# Substitutions in a minibinder against a universal stress protein

The binder covered an exposed β-strand near the C-terminus of its target, a universal stress protein from Acidobacteriota, together with the helix ends and loops on either side. This surface offered backbone hydrogen-bonding groups along the strand, hydrophobic patches beside it and charged residues around the rim.

Target sequence: MRILIATDGSDFSSAAVKKACGFVDPANDTVKVISVLEDVPPIVLDPTVISSEYYQTIEDNLREMASQHVAAATLLIQKHFEGKSVDVSGETLHGFADERIIEEARSWKADLIVVGSHGRGFWGRLLGSVSTGVVHHAPCSVLVVRQPEVETAE

Starting binder, 65 residues: PSLRELLGRRIEGPESYFIEYRDPDDPTRVDIYRIDEDGYELAISAPVEHAEEALARLMAAEAAQ

Folding the sequences together gives this model.
């Protein structure tokens, strides 16, 4: 199978990566990890609010974060299959996350998309906007991973 | 078991599940829910032609945990 894993570095995305490893056959499957660099909020794009140099700094930081999310997910997968060869690649994309994930699933011919139930800063049992968009529009199967990410002080 | 036998029934495995069409008027996709004592949550959504495989892989992955 061709398995596309979307990560935004949140605890929900890390849980999604770990759960996805249970679906991966390292001998026969191909894994691609993506992270989507979302557009800068409109207030940040207003040149009357911030300088072009500060704006560039924001963009560079967002790009580095997306790259780090891909690297972290790749390391989790490689660690899970330590001692086995697994075909894992990674890419950062730019745009609206649900649209880019769906578009990548089509062009890369994914058999399975893996998403967390929520993105950064979300709580509860409801699906986040990205996972809702992916579930509703995906051209293939979608695994939605939900796990409690808050560790208790036990 | 075929999709027809699974639809609308409580399915017992490592967890409890049920399968329904996403849209009964356009039955091209199914949604597979995991059931717990607090309700249910979407676990996997799949094209109808892959519904049985999707359930089988979900159950196998959850049995290993």

All structures and binding changes described here were computed, and none was measured.

In the starting model, the binder's third strand paired with the target strand, A43 with target V144 and S45 with target V142. Binder L42 lay against target V135 and V144, while R57, L58 and A61 on the binder's helix gathered around target F23. Each variant was made from the best design so far, called the template, and compared with it.

## 1. E37G/E52L

Relative to the starting design, E37G/E52L seemed to favor complex formation in the prediction. Neither binder position, 37 in a loop or 52 in the helix, held a steady contact with the target before or after, so the contacts do not explain the gain. Removing negative charge or giving the loop a flexible glycine may have helped, but the substitutions were not tested separately. This variant became the template.

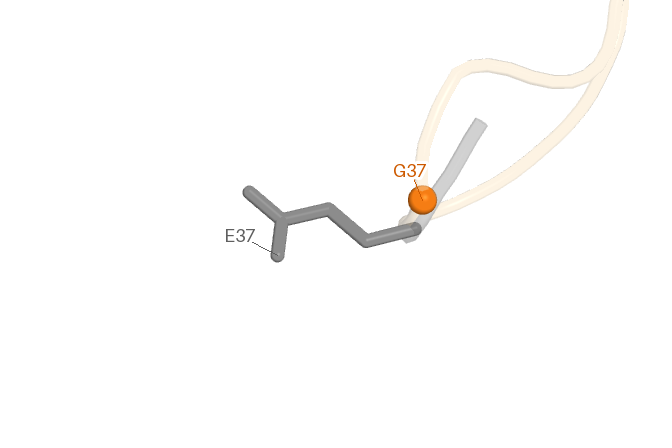
The E37G site, with no target residue near enough to draw; close-ups show the old side chain in gray, the new in orange and any target residues in blue. The close-ups each come from a single predicted structure, whose polar contacts are dashed; the text follows the consensus of the predictions, so the two can differ.

## 2. D36E/L42V

The D36E/L42V variant was predicted to bind less tightly than the template. On the binder's second strand, D36 had no steady partner in the template, whereas the longer glutamate reached a salt bridge with target R146. Valine at 42, however, lost target V135 and only grazed V144, and binder P47 came away from target C140. The lost hydrophobic packing plausibly outweighed the new ion pair, and the template was retained.

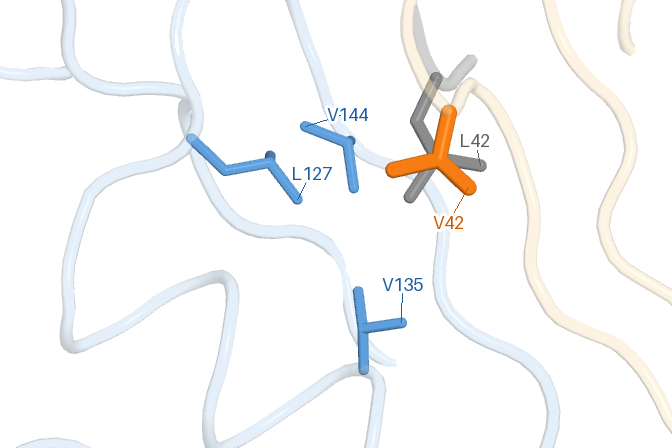
L42V beside target L127, V135 and V144.

## 3. L42Y

The computed outcome for L42Y was strongly negative for binding, and it was discarded. Tyrosine rested on target V135 and V144 just as leucine had, so the contacts alone do not account for the drop. A rigid ring ending in a hydroxyl may fit poorly on this small aliphatic patch.

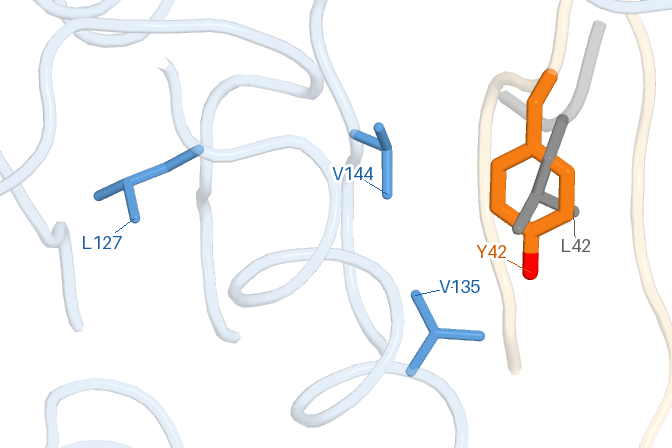
L42Y with target L127, V135 and V144.

## 4. E62W

Against the template, E62W appeared to disfavor the modelled complex and was not kept. Near the end of the binder's helix, E62 had lain against target K19 and formed a salt bridge with it. Tryptophan still touched K19 and also reached target F23 and L143, but the added hydrophobic contact apparently did not repay the loss of the charge pair.

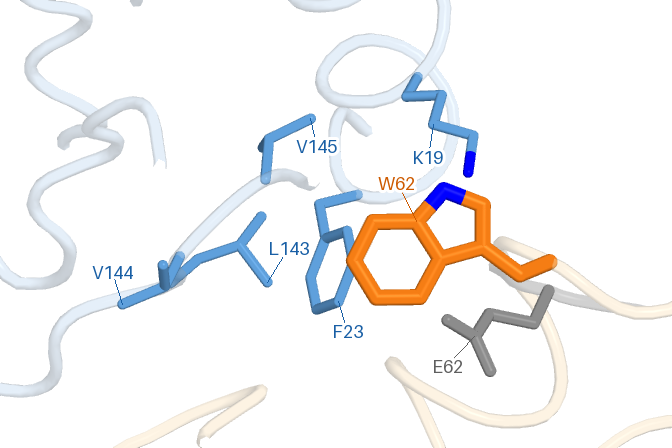
E62W among target K19, F23, L143, V144 and V145.

## 5. S45T/L58P

The S45T/L58P variant was expected to bind far less tightly than the template and was dropped. Binder S45 had paired with the backbone of target V142, and L58 had rested on target F23; the variant could not be placed reliably at all. Proline lacks the amide hydrogen that a helix needs, making L58P the likelier culprit, although neither substitution was isolated.

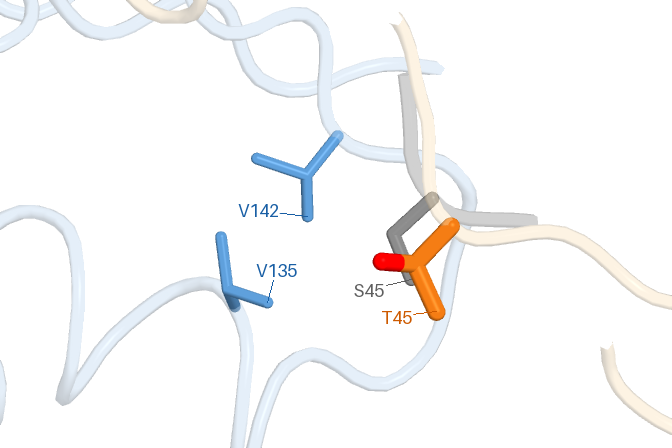
S45T near target V135 and V142, with the variant superposed on the earlier design's pose.

## 6. E20Q/E41R

For E20Q/E41R, the calculation came out negative for binding, and the template stood. Binder position 20, on the first strand, had no steady contact in either form. Arginine at 41 still lay against target R146, but a salt bridge had become a meeting of like charges, a plausible source of the penalty. Packing also shifted: binder A46 and L58 gained target S141 and L143, respectively, while P47 lost target C140 and A61 lost target F23.

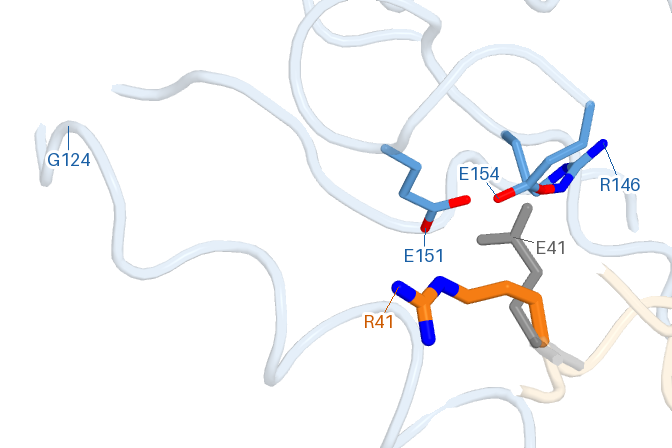
E41R with target G124, R146, E151 and E154.

## 7. A54N

Relative to the template, A54N was predicted to favor complex formation. Alanine at this position in the binder's helix had made no steady contact, whereas asparagine reached across to hydrogen-bond with target S141. Binder A46 also settled against S141 and L58 against target L143, though A61 lost target F23. An amide suits a serine hydroxyl, and the new bond may have helped seat the helix beside the paired strands. A54N joined E37G/E52L in the template.

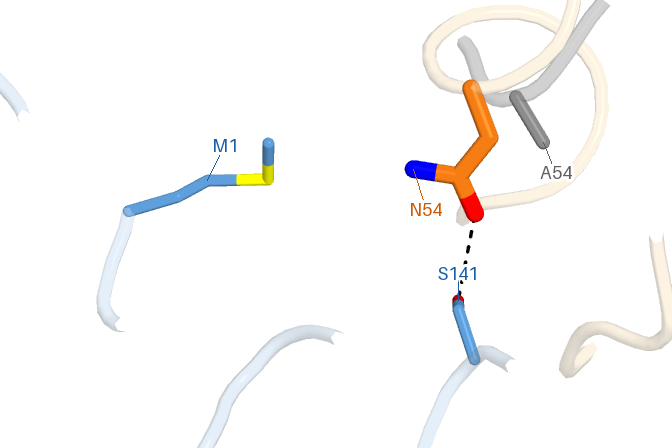
A54N beside target M1 and S141.

## 8. E41D/L42N

The E41D/L42N variant was predicted to bind much more weakly than the new template and was set aside. The shorter aspartate lost the salt bridge to target R146. Asparagine gave up leucine's packing on target V135 and V144 and merely brushed K19 and L143 through V145. The binder shifted, making new hydrogen bonds to the backbone of target A138 and R146 but losing contacts made by its own R22, P47 and L58. A polar residue on the hydrophobic patch and a shortened acid could both have contributed.

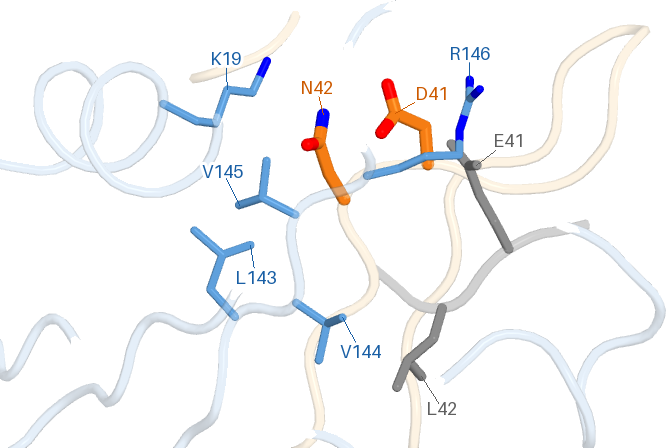
E41D/L42N near target K19, L143, V144, V145 and R146, with the old binder superposed on the new pose.

## 9. R29H/R57K

The computed effect of R29H/R57K on binding was strongly negative, so neither substitution was kept. Histidine lost the hydrogen bond from binder R29 to the backbone of target C140. Binder R57 had lain across target M1 and F23, hydrogen-bonded to the F23 backbone and formed a salt bridge with target D29; lysine kept only the F23 packing. Binder R22 also lost its packing against target V135. Charge alone seemed unable to reproduce the guanidinium's network at 57, though either substitution could have driven the loss.

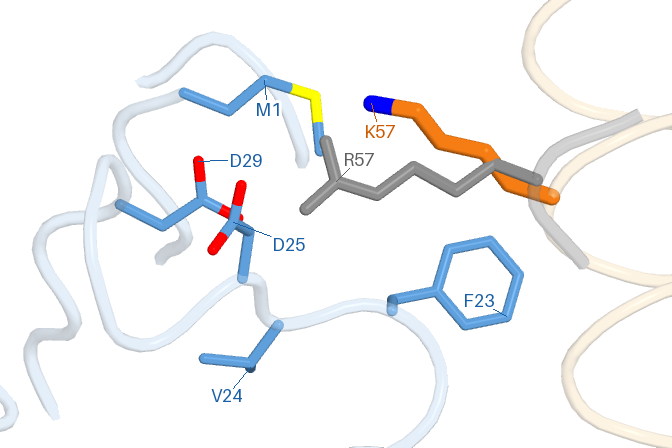
R57K with target M1, F23, V24, D25 and D29.

## 10. S45V

In the model, S45V seemed to leave complex formation essentially unaffected. The backbone pairing with target V142 survived, and valine added contact with target V135. Meanwhile binder R22 let go of V135, binder R29 moved from the backbone of target C140 to those of V135 and H136, and I44 met target F23. Gains and losses may have cancelled, and the template kept its serine.

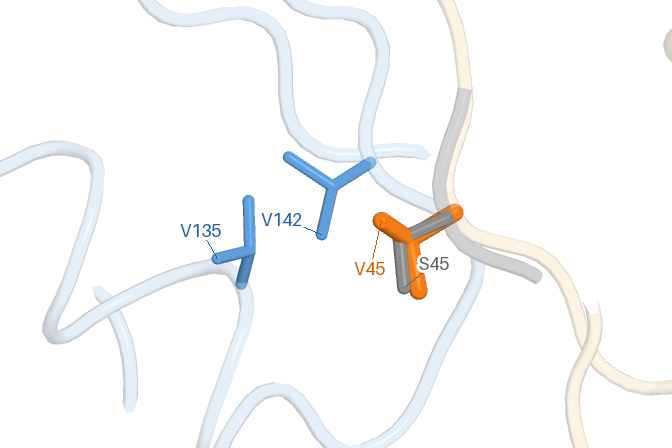
S45V beside target V135 and V142.

## 11. L58H/A61F

The L58H/A61F variant was expected to bind far less tightly than the template and was rejected. Binder L58 had covered target F23 and L143, with A61 close against target G22, but the variant had no dependable placement. A polar imidazole on a hydrophobic patch, a phenyl ring where a methyl had fitted, or both could have unseated the helix.

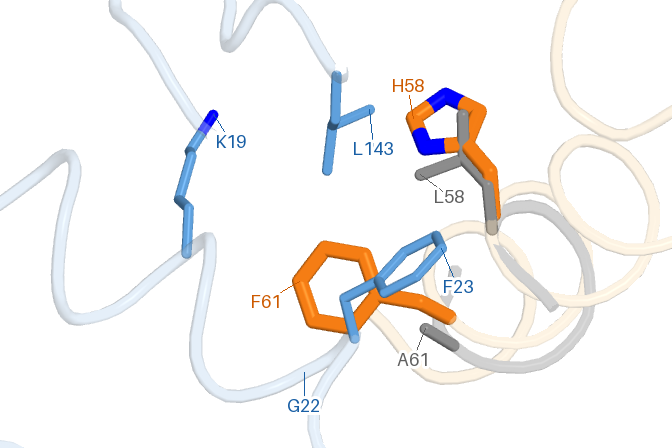
L58H/A61F with target K19, G22, F23 and L143.

## 12. E15Q

The computed outcome for E15Q was flat for binding, and the template was unchanged. In a binder loop, E15 had formed a salt bridge with target R146, which glutamine only skimmed. That ion pair appeared dispensable, perhaps because binder E41 also paired with the same arginine.

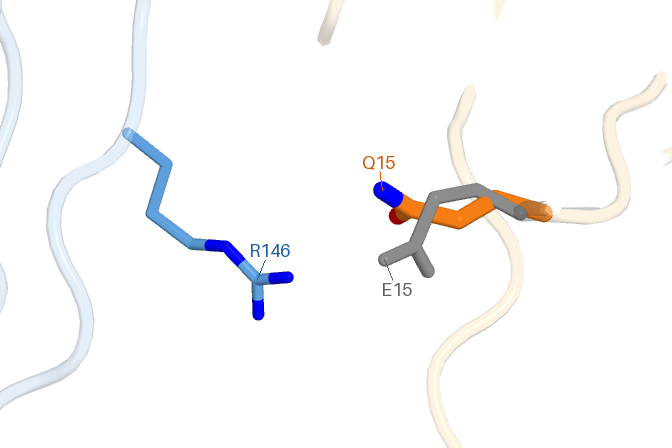
E15Q next to target R146.

## 13. I44V/L58K

Compared with the template, I44V/L58K was predicted to disfavor complex formation sharply and was not carried forward. Binder I44 had made only glancing contact with target V142 and L143, whereas L58 had sat on target F23 and L143. The variant adopted a different pose in which neither new residue held a steady contact. The cost of burying lysine's charge is the likelier explanation, though a contribution from valine cannot be excluded.

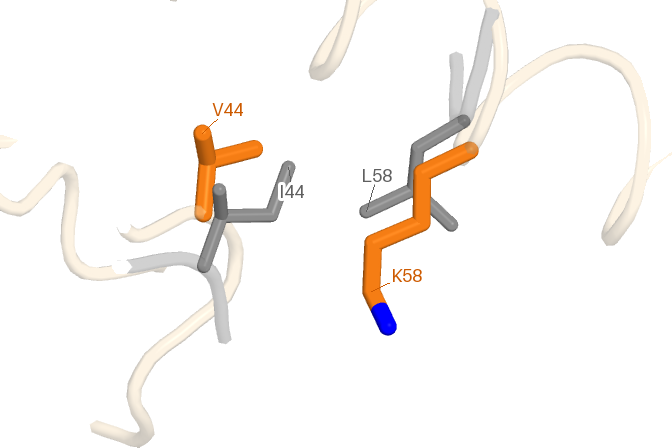
I44V/L58K with the old binder superposed on the new pose and no target residue near enough to draw.

## 14. R57F

The R57F variant was modelled as binding far less tightly than the template and was discarded. Phenylalanine preserved the packing against target M1 and F23, but could offer neither the hydrogen bond to the F23 backbone nor the salt bridge to target D29. Nearby contacts rearranged, with binder I44 replacing L58 on target L143 and A61 moving from target G22 to F23. This single substitution suggested that much of arginine's value lay in its polar head.

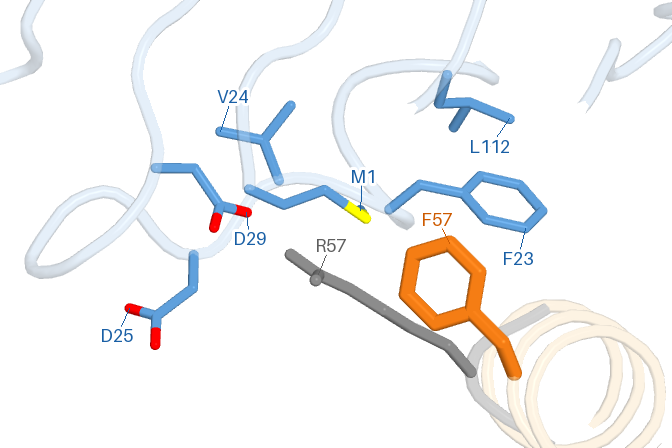
R57F among target M1, F23, V24, D25, D29 and L112.

## 15. E41Q

For E41Q, predicted binding came out about level with the template, which kept its glutamate. Glutamine stayed against target R146 and replaced the salt bridge with a hydrogen bond. A polar side chain of this length thus seemed sufficient, consistent with the poorer results for the paired variants that shortened it or reversed its charge.

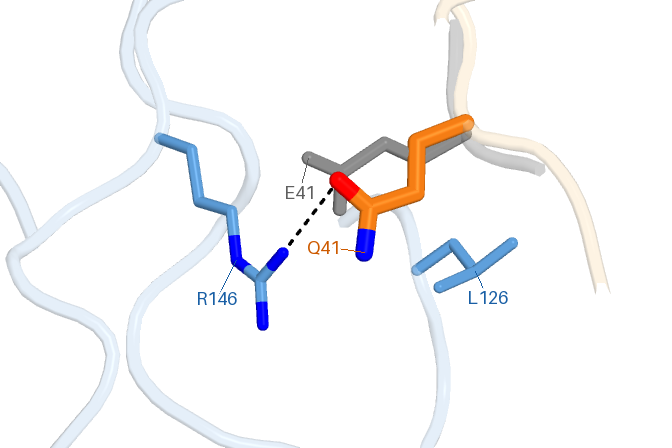
E41Q beside target L126 and R146.

## 16. R57Y

Relative to the template, R57Y seemed to disfavor the computed complex strongly and was dropped. Like phenylalanine, tyrosine lay on target M1 and F23, and its hydroxyl restored neither of arginine's polar bonds. Binder A46 and L58 lost target S141 and L143, respectively. New contacts elsewhere, including a salt bridge from binder E62 to target K19, apparently could not compensate.

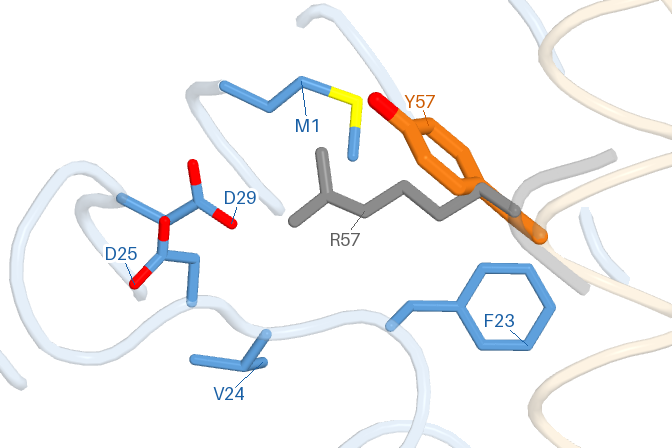
R57Y with target M1, F23, V24, D25 and D29.

## 17. R22Y/L42M

The R22Y/L42M variant was expected to bind less tightly than the template and was not adopted. In a binder loop, R22 had touched target V135 and hydrogen-bonded to its backbone; tyrosine transferred both kinds of contact to target H136. Methionine retained leucine's partners, target V135 and V144, while binder L58 slipped off target L143. The loss could reflect the altered loop contact, methionine's greater flexibility or both.

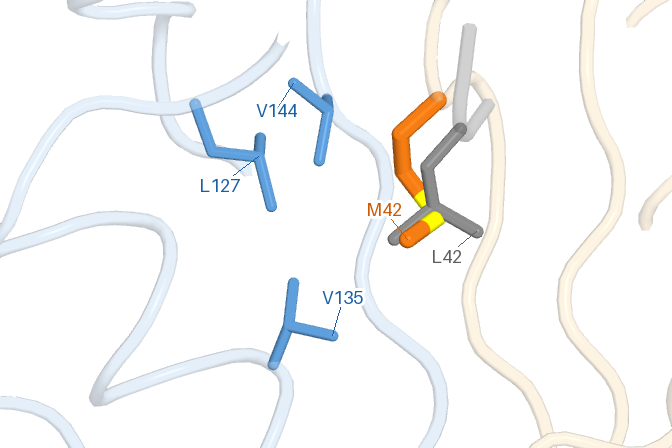
L42M near target L127, V135 and V144.

## 18. A46R/R57L

The calculation for A46R/R57L was strongly negative for binding, and the template stood. No trustworthy pose emerged, so the new contacts are unknown. Leucine could not have supplied the bonds from binder R57 to target F23 and D29, and arginine at 46 may have crowded target S141, where alanine had fitted.

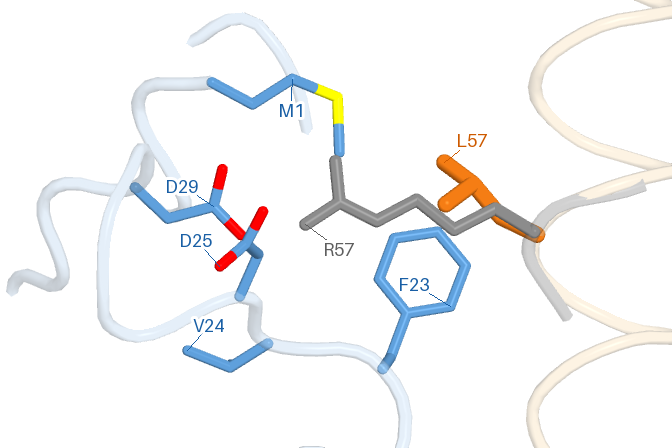
R57L near target M1, F23, V24, D25 and D29, with the variant superposed on the earlier design's pose.

## 19. L42T/P47W

Against the template, L42T/P47W was predicted to disfavor complex formation severely and was rejected. On the binder's third strand, L42 had covered target V135 and V144, and P47 had touched target S141. The variant's placement was too uncertain to interpret, but a smaller, more polar residue at 42 and a bulky indole at 47 could each have disturbed the strand pairing.

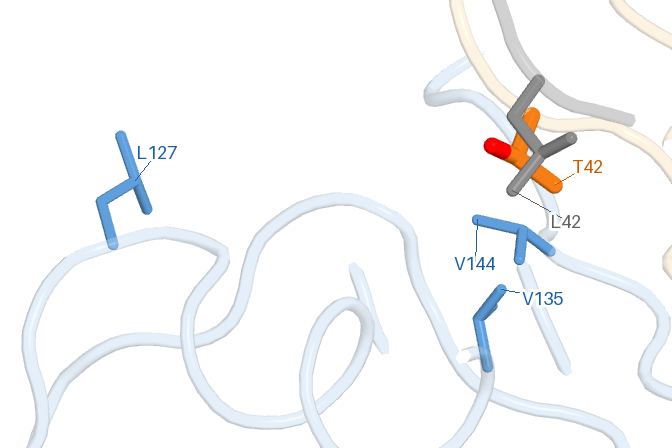
L42T with target L127, V135 and V144.

## The final design and what the target favors

The best design was variant 7, carrying E37G/E52L/A54N, and its predicted binding was far better than that of the starting design.

Final binder: PSLRELLGRRIEGPESYFIEYRDPDDPTRVDIYRIDGDGYELAISAPVEHALENLARLMAAEAAQ

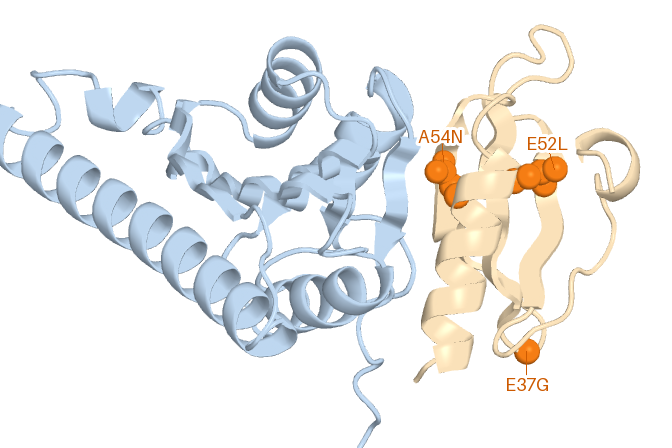
The final complex, with the target in pale blue, the binder in pale orange and the side chains changed by E37G/E52L/A54N as orange spheres.

The predictions favored a binder strand whose backbone, at positions 43 and 45, paired with target V144 and V142, flanked by hydrophobic side chains of moderate size. Leucine served best at binder position 42, against target V135 and V144, and at 58, against target F23 and L143. Every variant that replaced either fared worse, although only L42Y was tested alone.

The favored polar contacts were an arginine at binder position 57, bridging the target's F23 backbone and D29 side chain, and an asparagine at 54, reaching target S141. Binder R22 and R29 added hydrogen bonds to the target backbone, but their individual worth was not isolated. Around target R146 the model was more forgiving, accepting glutamine at either binder position 15 or 41, and it also tolerated valine at 45. E37G/E52L helped as a pair without any steady contact.

The predictions argued most directly against aromatic rings at binder positions 42 and 57 and tryptophan at 62. The paired substitutions further suggested avoiding small or polar residues at 42, proline or polar residues at 58, a positive charge at 41, and bulk at the close-fitting positions 46, 47 and 61.